Biochemist: The target is an AbrB/MazE/SpoVT family DNA-binding domain-containing protein from the TACK group.

Target sequence: MREIPVRKVEKTIRIPKDINEKIKALGLKKEIKYMRKELIDCPLYKREVSPIYCLVCPYFLRRIKGVIHCKYDG

Starting minibinder: SNYEEEFEEIIRELRRKAKDSEKASKLLDKIANAESAVAWIRAIREFMKQVRKDLSEEKVEEVKKIIREAFGMGDD

Predicted starting complex, target first:
Amino acid sequence: MREIPVRKVEKTIRIPKDINEKIKALGLKKEIKYMRKELIDCPLYKREVSPIYCLVCPYFLRRIKGVIHCKYDG
Amino acid sequence: SNYEEEFEEIIRELRRKAKDSEKASKLLDKIANAESAVAWIRAIREFMKQVRKDLSEEKVEEVKKIIREAFGMGDD
Repeated sequence: MREIPVRKVEKTIRIPKDINEKIKALGLKKEIKYMRKELIDCPLYKREVSPIYCLVCPYFLRRIKGVIHCKYDG
Repeated sequence: SNYEEEFEEIIRELRRKAKDSEKASKLLDKIANAESAVAWIRAIREFMKQVRKDLSEEKVEEVKKIIREAFGMGDD
């Protein structure tokens, strides 16, 4: 299991349309507003992404005190 | 694991704050047992909705602060 710290940034981070539509279909649009100014170093995508990606990721366990707990092992 | 201990402590604190609402207390079990991100966020949303119904405004604010600090959730 990996512990991935969430970084706060000043710039609003763009979310790909397909992810944004999944979030919208799940009714989570309001709950994720605070994540639009956050970034993580994702071991699956091997780059900086919004932690919103984790909400539709099968490897996501939980987010606790600014740390994402991720099952990705690869 | 450190992660499990922190999570359990957060759940215990929320349970203490919500003890006067049996419905909210049962919804904490959904948060603790969620197996996907979607289930986890929806359980938190349901819990906050019930807390707003059943608890005093002072307790609601206390619970909101714990949720924001522990899980990074914004206002609902």

Structural biologist: The structures and outcomes we discuss are all computed predictions, unverified by measurement.

Biochemist: Could you say whether Phe7 to Trp, in the binder's first helix, is favourable for binding?

Structural biologist: The starting design has no reliable placement on the target, so Phe7 has no known partners. The prediction is neutral. The placement stays uncertain, and we keep the starting design.

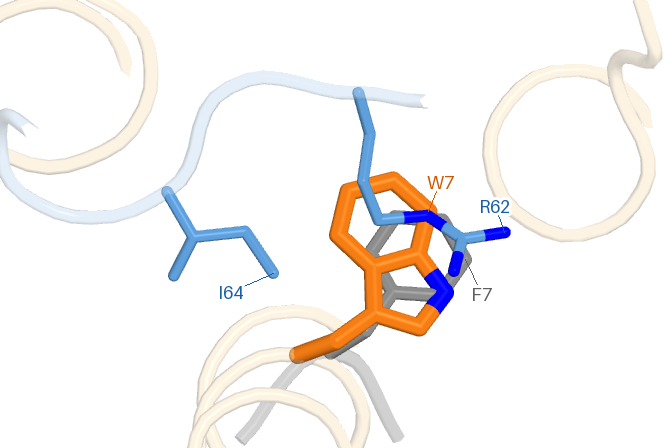
Phe7 to Trp near target Arg62 and Ile64, with the old side chain gray, the new one orange and target residues blue. Each close-up shows one of several predicted models, with close polar atoms joined by dashes; the text follows the consensus of the predictions, so the two can differ.

Biochemist: Would Ala70 to Glu, in the binder's fourth helix, tighten or loosen the grip?

Structural biologist: Ala70 likewise has no dependable contacts, and the predicted answer is neither. Glu70 lies against target Lys65 and shares a backbone hydrogen bond with it, but that brings no clear advantage, so it is not kept.

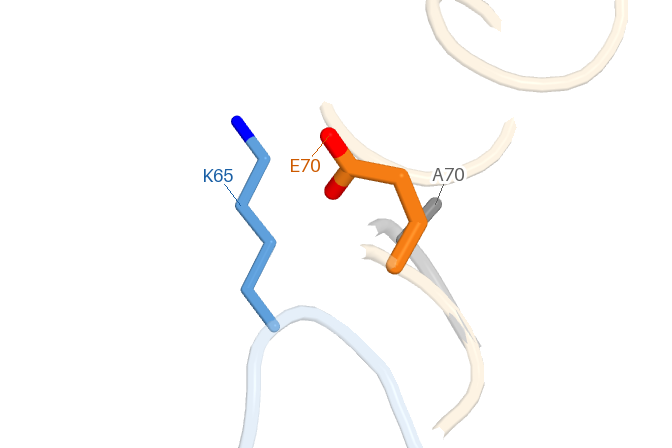
Ala70 to Glu beside target Lys65.

Biochemist: Binder Gly74, in the terminal loop, also lacks defined partners. Is it correct that Gly74 to Tyr outperforms the running best?

Structural biologist: Correct, as predicted, and it becomes the running best. Tyr74 makes no consistent contact with the target, so the contacts leave the gain unexplained.

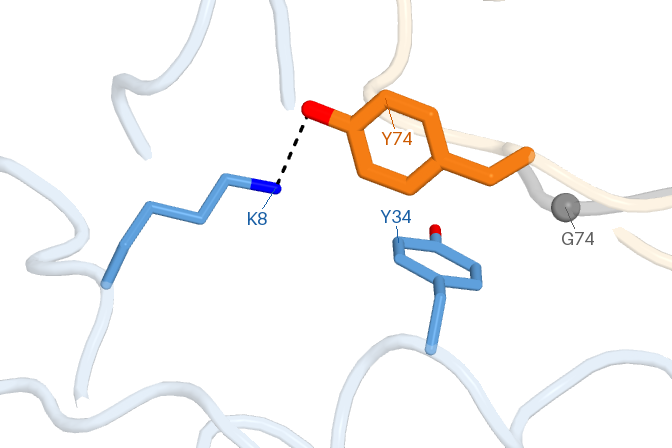
Gly74 to Tyr with target Lys8 and Tyr34.

Biochemist: Characterise the outcome of Ala37 to Gly, in the binder's third helix.

Structural biologist: Ala37 rests against target Leu55 and Phe60. Predicted binding improves, and we carry Gly37 forward. Its backbone hydrogen-bonds to that of Phe60, perhaps because losing the methyl lets the chains approach. Binder Trp40 now meets target Arg62, and the backbones of binder Ala34 and Glu35 bond to target Arg62 and Lys71. Binder Glu6 loses its salt bridge to target Lys65, and binder Val38 leaves target Leu26.

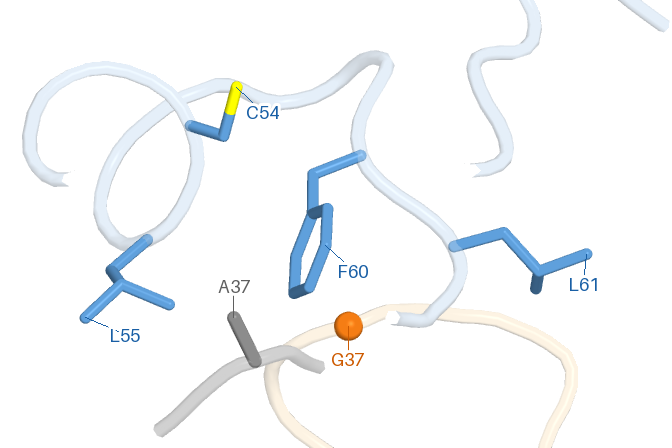
Ala37 to Gly among target Cys54, Leu55, Phe60 and Leu61.

Biochemist: Binder Ala70 now has a backbone hydrogen bond with target Lys65. Is binding preserved with Ala70 to Arg?

Structural biologist: No, it is predicted to be reduced. The backbone bond survives, but arginine adds no packing and may place an unwelcome positive charge near the lysine.

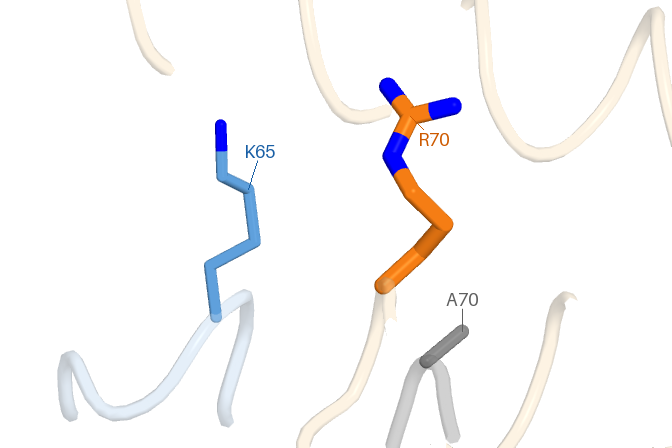
Ala70 to Arg beside target Lys65.

Biochemist: Would Ala34 to Met, in a binder loop, be a gain or a loss?

Structural biologist: Ala34 hydrogen-bonds through its backbone to target Arg62. The model predicts a loss, and the binder no longer settles reliably on the target. The longer side chain might disturb the loop, but no contacts show the cause.

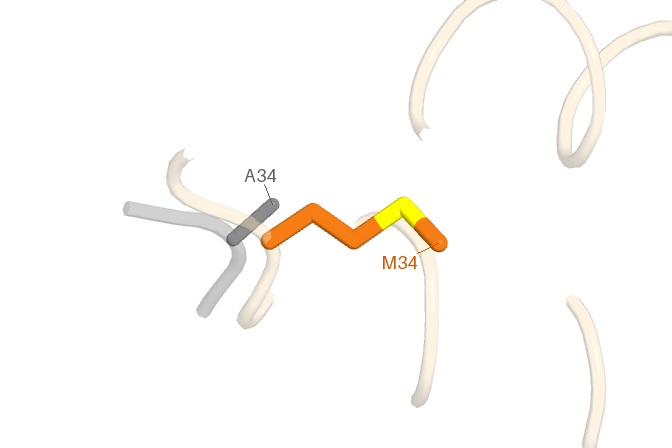
Ala34 to Met, with no target residue close enough to be drawn.

Biochemist: Binder Phe71, in the fourth helix, sits against target Ile64. Is Phe71 to Asp favourable?

Structural biologist: It is predicted to be unfavourable, and the placement again becomes uncertain. A short, charged side chain probably cannot cover the hydrophobic isoleucine as the ring does.

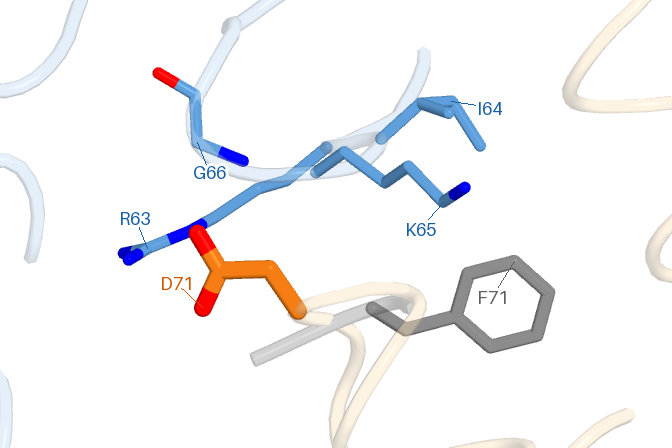
Phe71 to Asp, laid onto the earlier design's pose, near target Arg63, Ile64, Lys65 and Gly66.

Biochemist: In the binder's first helix, Tyr3 touches target His69. Would Tyr3 to Trp tighten or loosen the grip?

Structural biologist: Tighten it greatly, the model says, making this the running best. Trp3 reaches target Met1 and Arg62 as well as His69; its broad double ring plausibly bridges all three. Binder Arg45 gains contact with target Leu28, and binder Arg68 with target Tyr34. Binder Phe7 leaves Arg62, and the backbone bonds from binder Ala34 and Glu35 disappear.

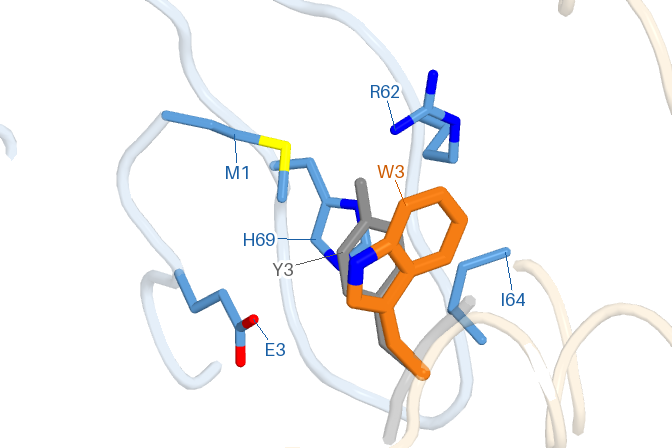
Tyr3 to Trp among target Met1, Glu3, Arg62, Ile64 and His69.

Biochemist: With binder Trp3 spanning those three residues, is it correct that Trp3 to Ser outperforms the running best?

Structural biologist: Incorrect; it is predicted to underperform badly. Ser3 keeps only His69, apparently too small to reach the others. Binder Phe7 returns to target Arg62, but binder Ile41 and Arg68 lose target Phe60 and Tyr34. A backbone hydrogen bond that the running best has between binder Tyr74 and target Glu31 also goes.

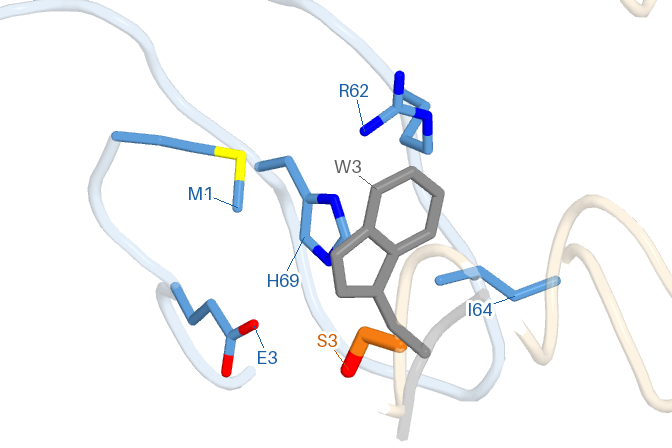
Trp3 to Ser among target Met1, Glu3, Arg62, Ile64 and His69.

Biochemist: Characterise Trp3 to Leu, starting from the same tryptophan contacts.

Structural biologist: Predicted binding is severely impaired. Leu3 touches target Glu3 and His69 but misses Met1 and Arg62. Binder Ile41 and Arg45 lose target Phe60 and Leu28, and the Tyr74 bond breaks. Hydrophobicity alone seems insufficient without the wide, flat ring.

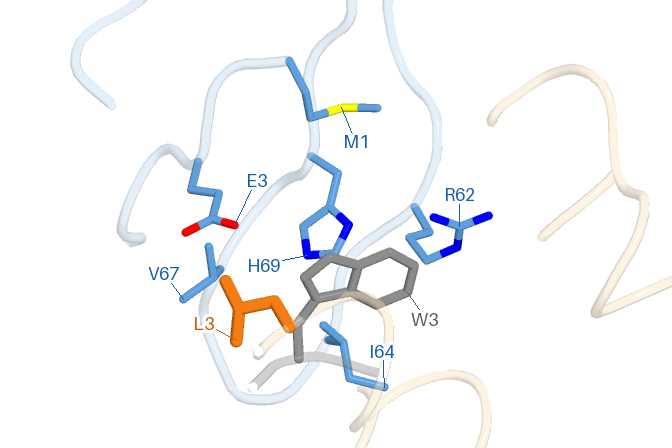
Trp3 to Leu among target Met1, Glu3, Arg62, Ile64, Val67 and His69.

Biochemist: Is binding preserved with Ile10 to Thr, also in the binder's first helix?

Structural biologist: Ile10 leans on target Lys65. No, predicted binding drops sharply. Thr10 only grazes target Ile64 and Lys65, and binder Tyr74 loses its bond to target Glu31. Lysine has a hydrocarbon stem, which the smaller, more polar threonine probably covers poorly.

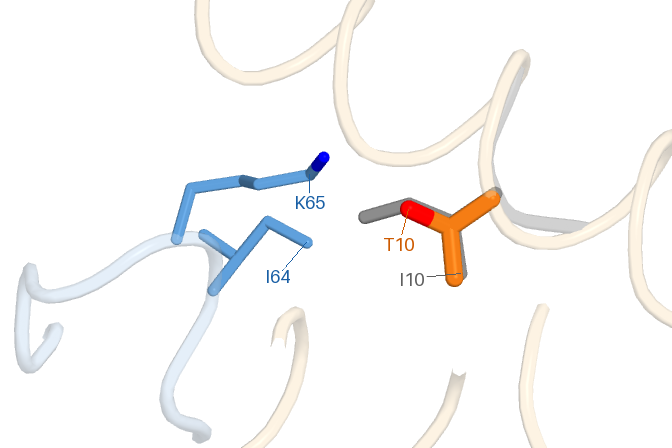
Ile10 to Thr beside target Ile64 and Lys65.

Biochemist: Binder Ser36, in a loop, just brushes target Phe60 and Leu61. Would Ser36 to Thr be a gain or a loss?

Structural biologist: A predicted loss. Thr36 touches them just as lightly, but hydrogen bonds from binder Ser1 to target Glu3 and from binder Tyr74 to target Glu31 vanish. The branched side chain may shift how the binder sits, though the local contacts don't show this.

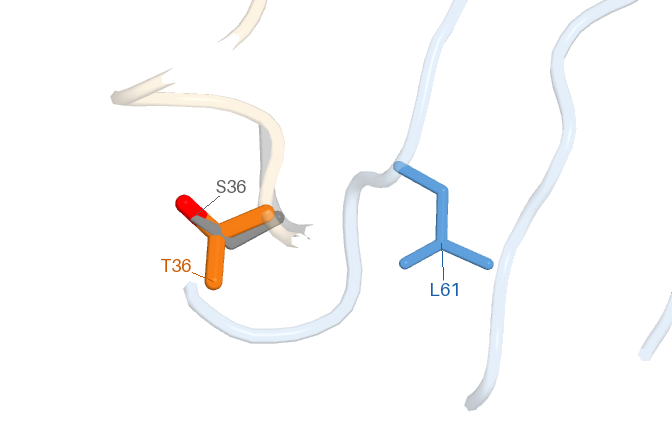
Ser36 to Thr beside target Leu61.

Biochemist: Back at binder Trp3, against target Met1, Arg62 and His69, is Trp3 to Gly favourable?

Structural biologist: No, it is predicted to be strongly unfavourable. Gly3 scarcely reaches target Glu3 and His69. The earlier contacts of binder Phe7, Ala34 and Glu35 return, but seemingly cannot replace the ring. Glycine may also destabilise the helix.

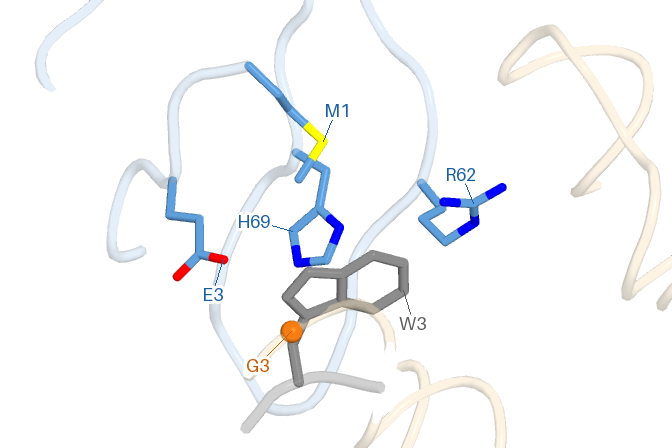
Trp3 to Gly among target Met1, Glu3, Arg62 and His69.

Biochemist: Binder Ala70 still has its backbone bond to target Lys65. Would Ala70 to Asn tighten or loosen the grip?

Structural biologist: It is expected to tighten it, and becomes the running best. Asn70 keeps the bond and also nestles against Lys65. A compact, neutral polar group may fit there better than arginine. Glutamate made similar contacts without benefit, though in an earlier design, so touching the lysine may not be the whole explanation.

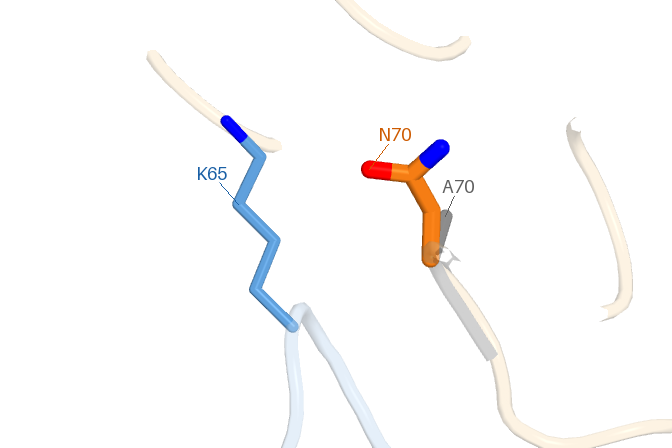
Ala70 to Asn beside target Lys65.

Biochemist: Binder Ser36 still skims target Phe60 and Leu61. With Asn70 present, is it correct that Ser36 to Thr outperforms the running best?

Structural biologist: Incorrect; the prediction is far worse. Local contacts again look unchanged, while binder Arg45 loses target Leu28 and binder Phe71 loses target Ile64. Both threonine designs lose distant contacts, suggesting that this loop helps orient the binder.

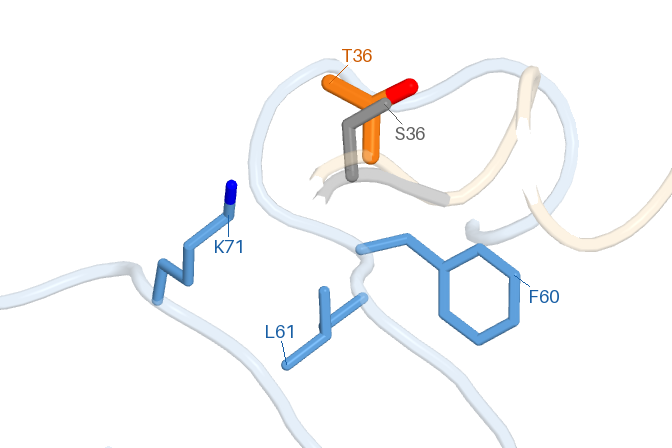
Ser36 to Thr near target Phe60, Leu61 and Lys71.

Biochemist: Characterise Glu6 to Trp, in the binder's first helix.

Structural biologist: Glu6 makes only glancing contact with target Ile64 and Lys65. Predicted binding is impaired. Trp6 lies against Lys65 and binder Trp3 gains Ile64, but binder Asn70 stops packing against Lys65 and binder Arg68 leaves target Tyr34. The bulky ring may compete with asparagine for the lysine.

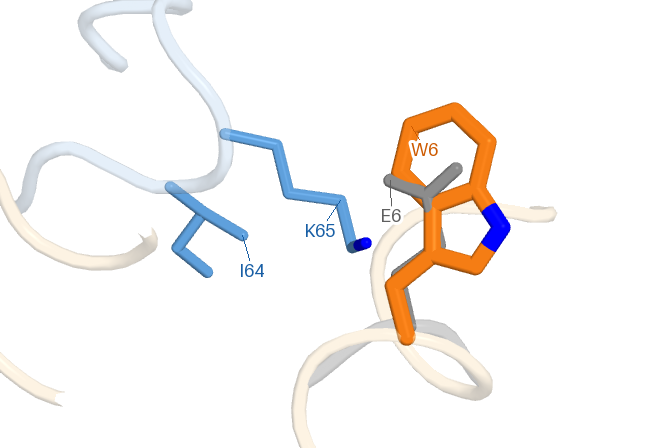
Glu6 to Trp beside target Ile64 and Lys65.

Biochemist: Which design is best overall?

Structural biologist: The one combining Gly74 to Tyr, Ala37 to Gly, Tyr3 to Trp and Ala70 to Asn. It is predicted to bind far better than the start, with a confidently modelled interface.

Final design: SNWEEEFEEIIRELRRKAKDSEKASKLLDKIANAESGVAWIRAIREFMKQVRKDLSEEKVEEVKKIIRENFGMYDD

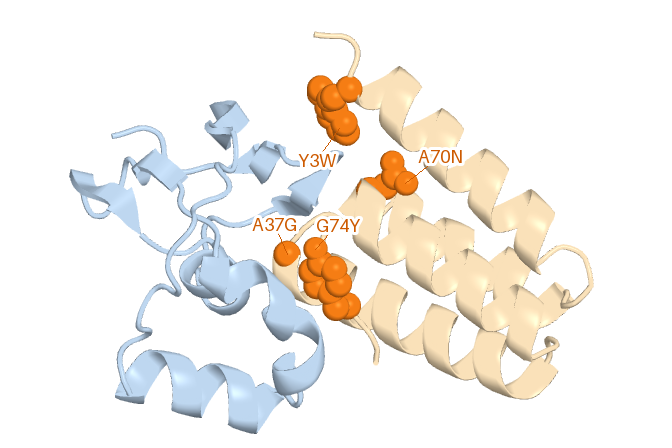
The whole final complex, with the target pale blue, the binder pale orange and side chains that differ from the start as orange spheres.

Biochemist: What does this target want from a binder?

Structural biologist: The predictions favour tryptophan at binder position 3, spanning target Met1, Arg62 and His69. They favour hydrophobic cover for target Ile64 and Lys65, from binder Phe71 and Ile10, with Phe7 also on Ile64. Binder Gly37 and Asn70 suit the backbone hydrogen bonds to target Phe60 and Lys65. Binder Tyr74 ends up against target Glu31 and Tyr34.

Other modelled contacts are untested by substitution. Binder Trp40 covers target Phe60, Arg62 and Arg63, binder Ile41 covers target Leu28, Leu55 and Phe60, and binder Arg45 forms a salt bridge with target Glu31.

In the binder, the predictions argue against smaller residues at 3, polar replacements at 10 or 71, arginine at 70, and added bulk at 6, 34 or 36.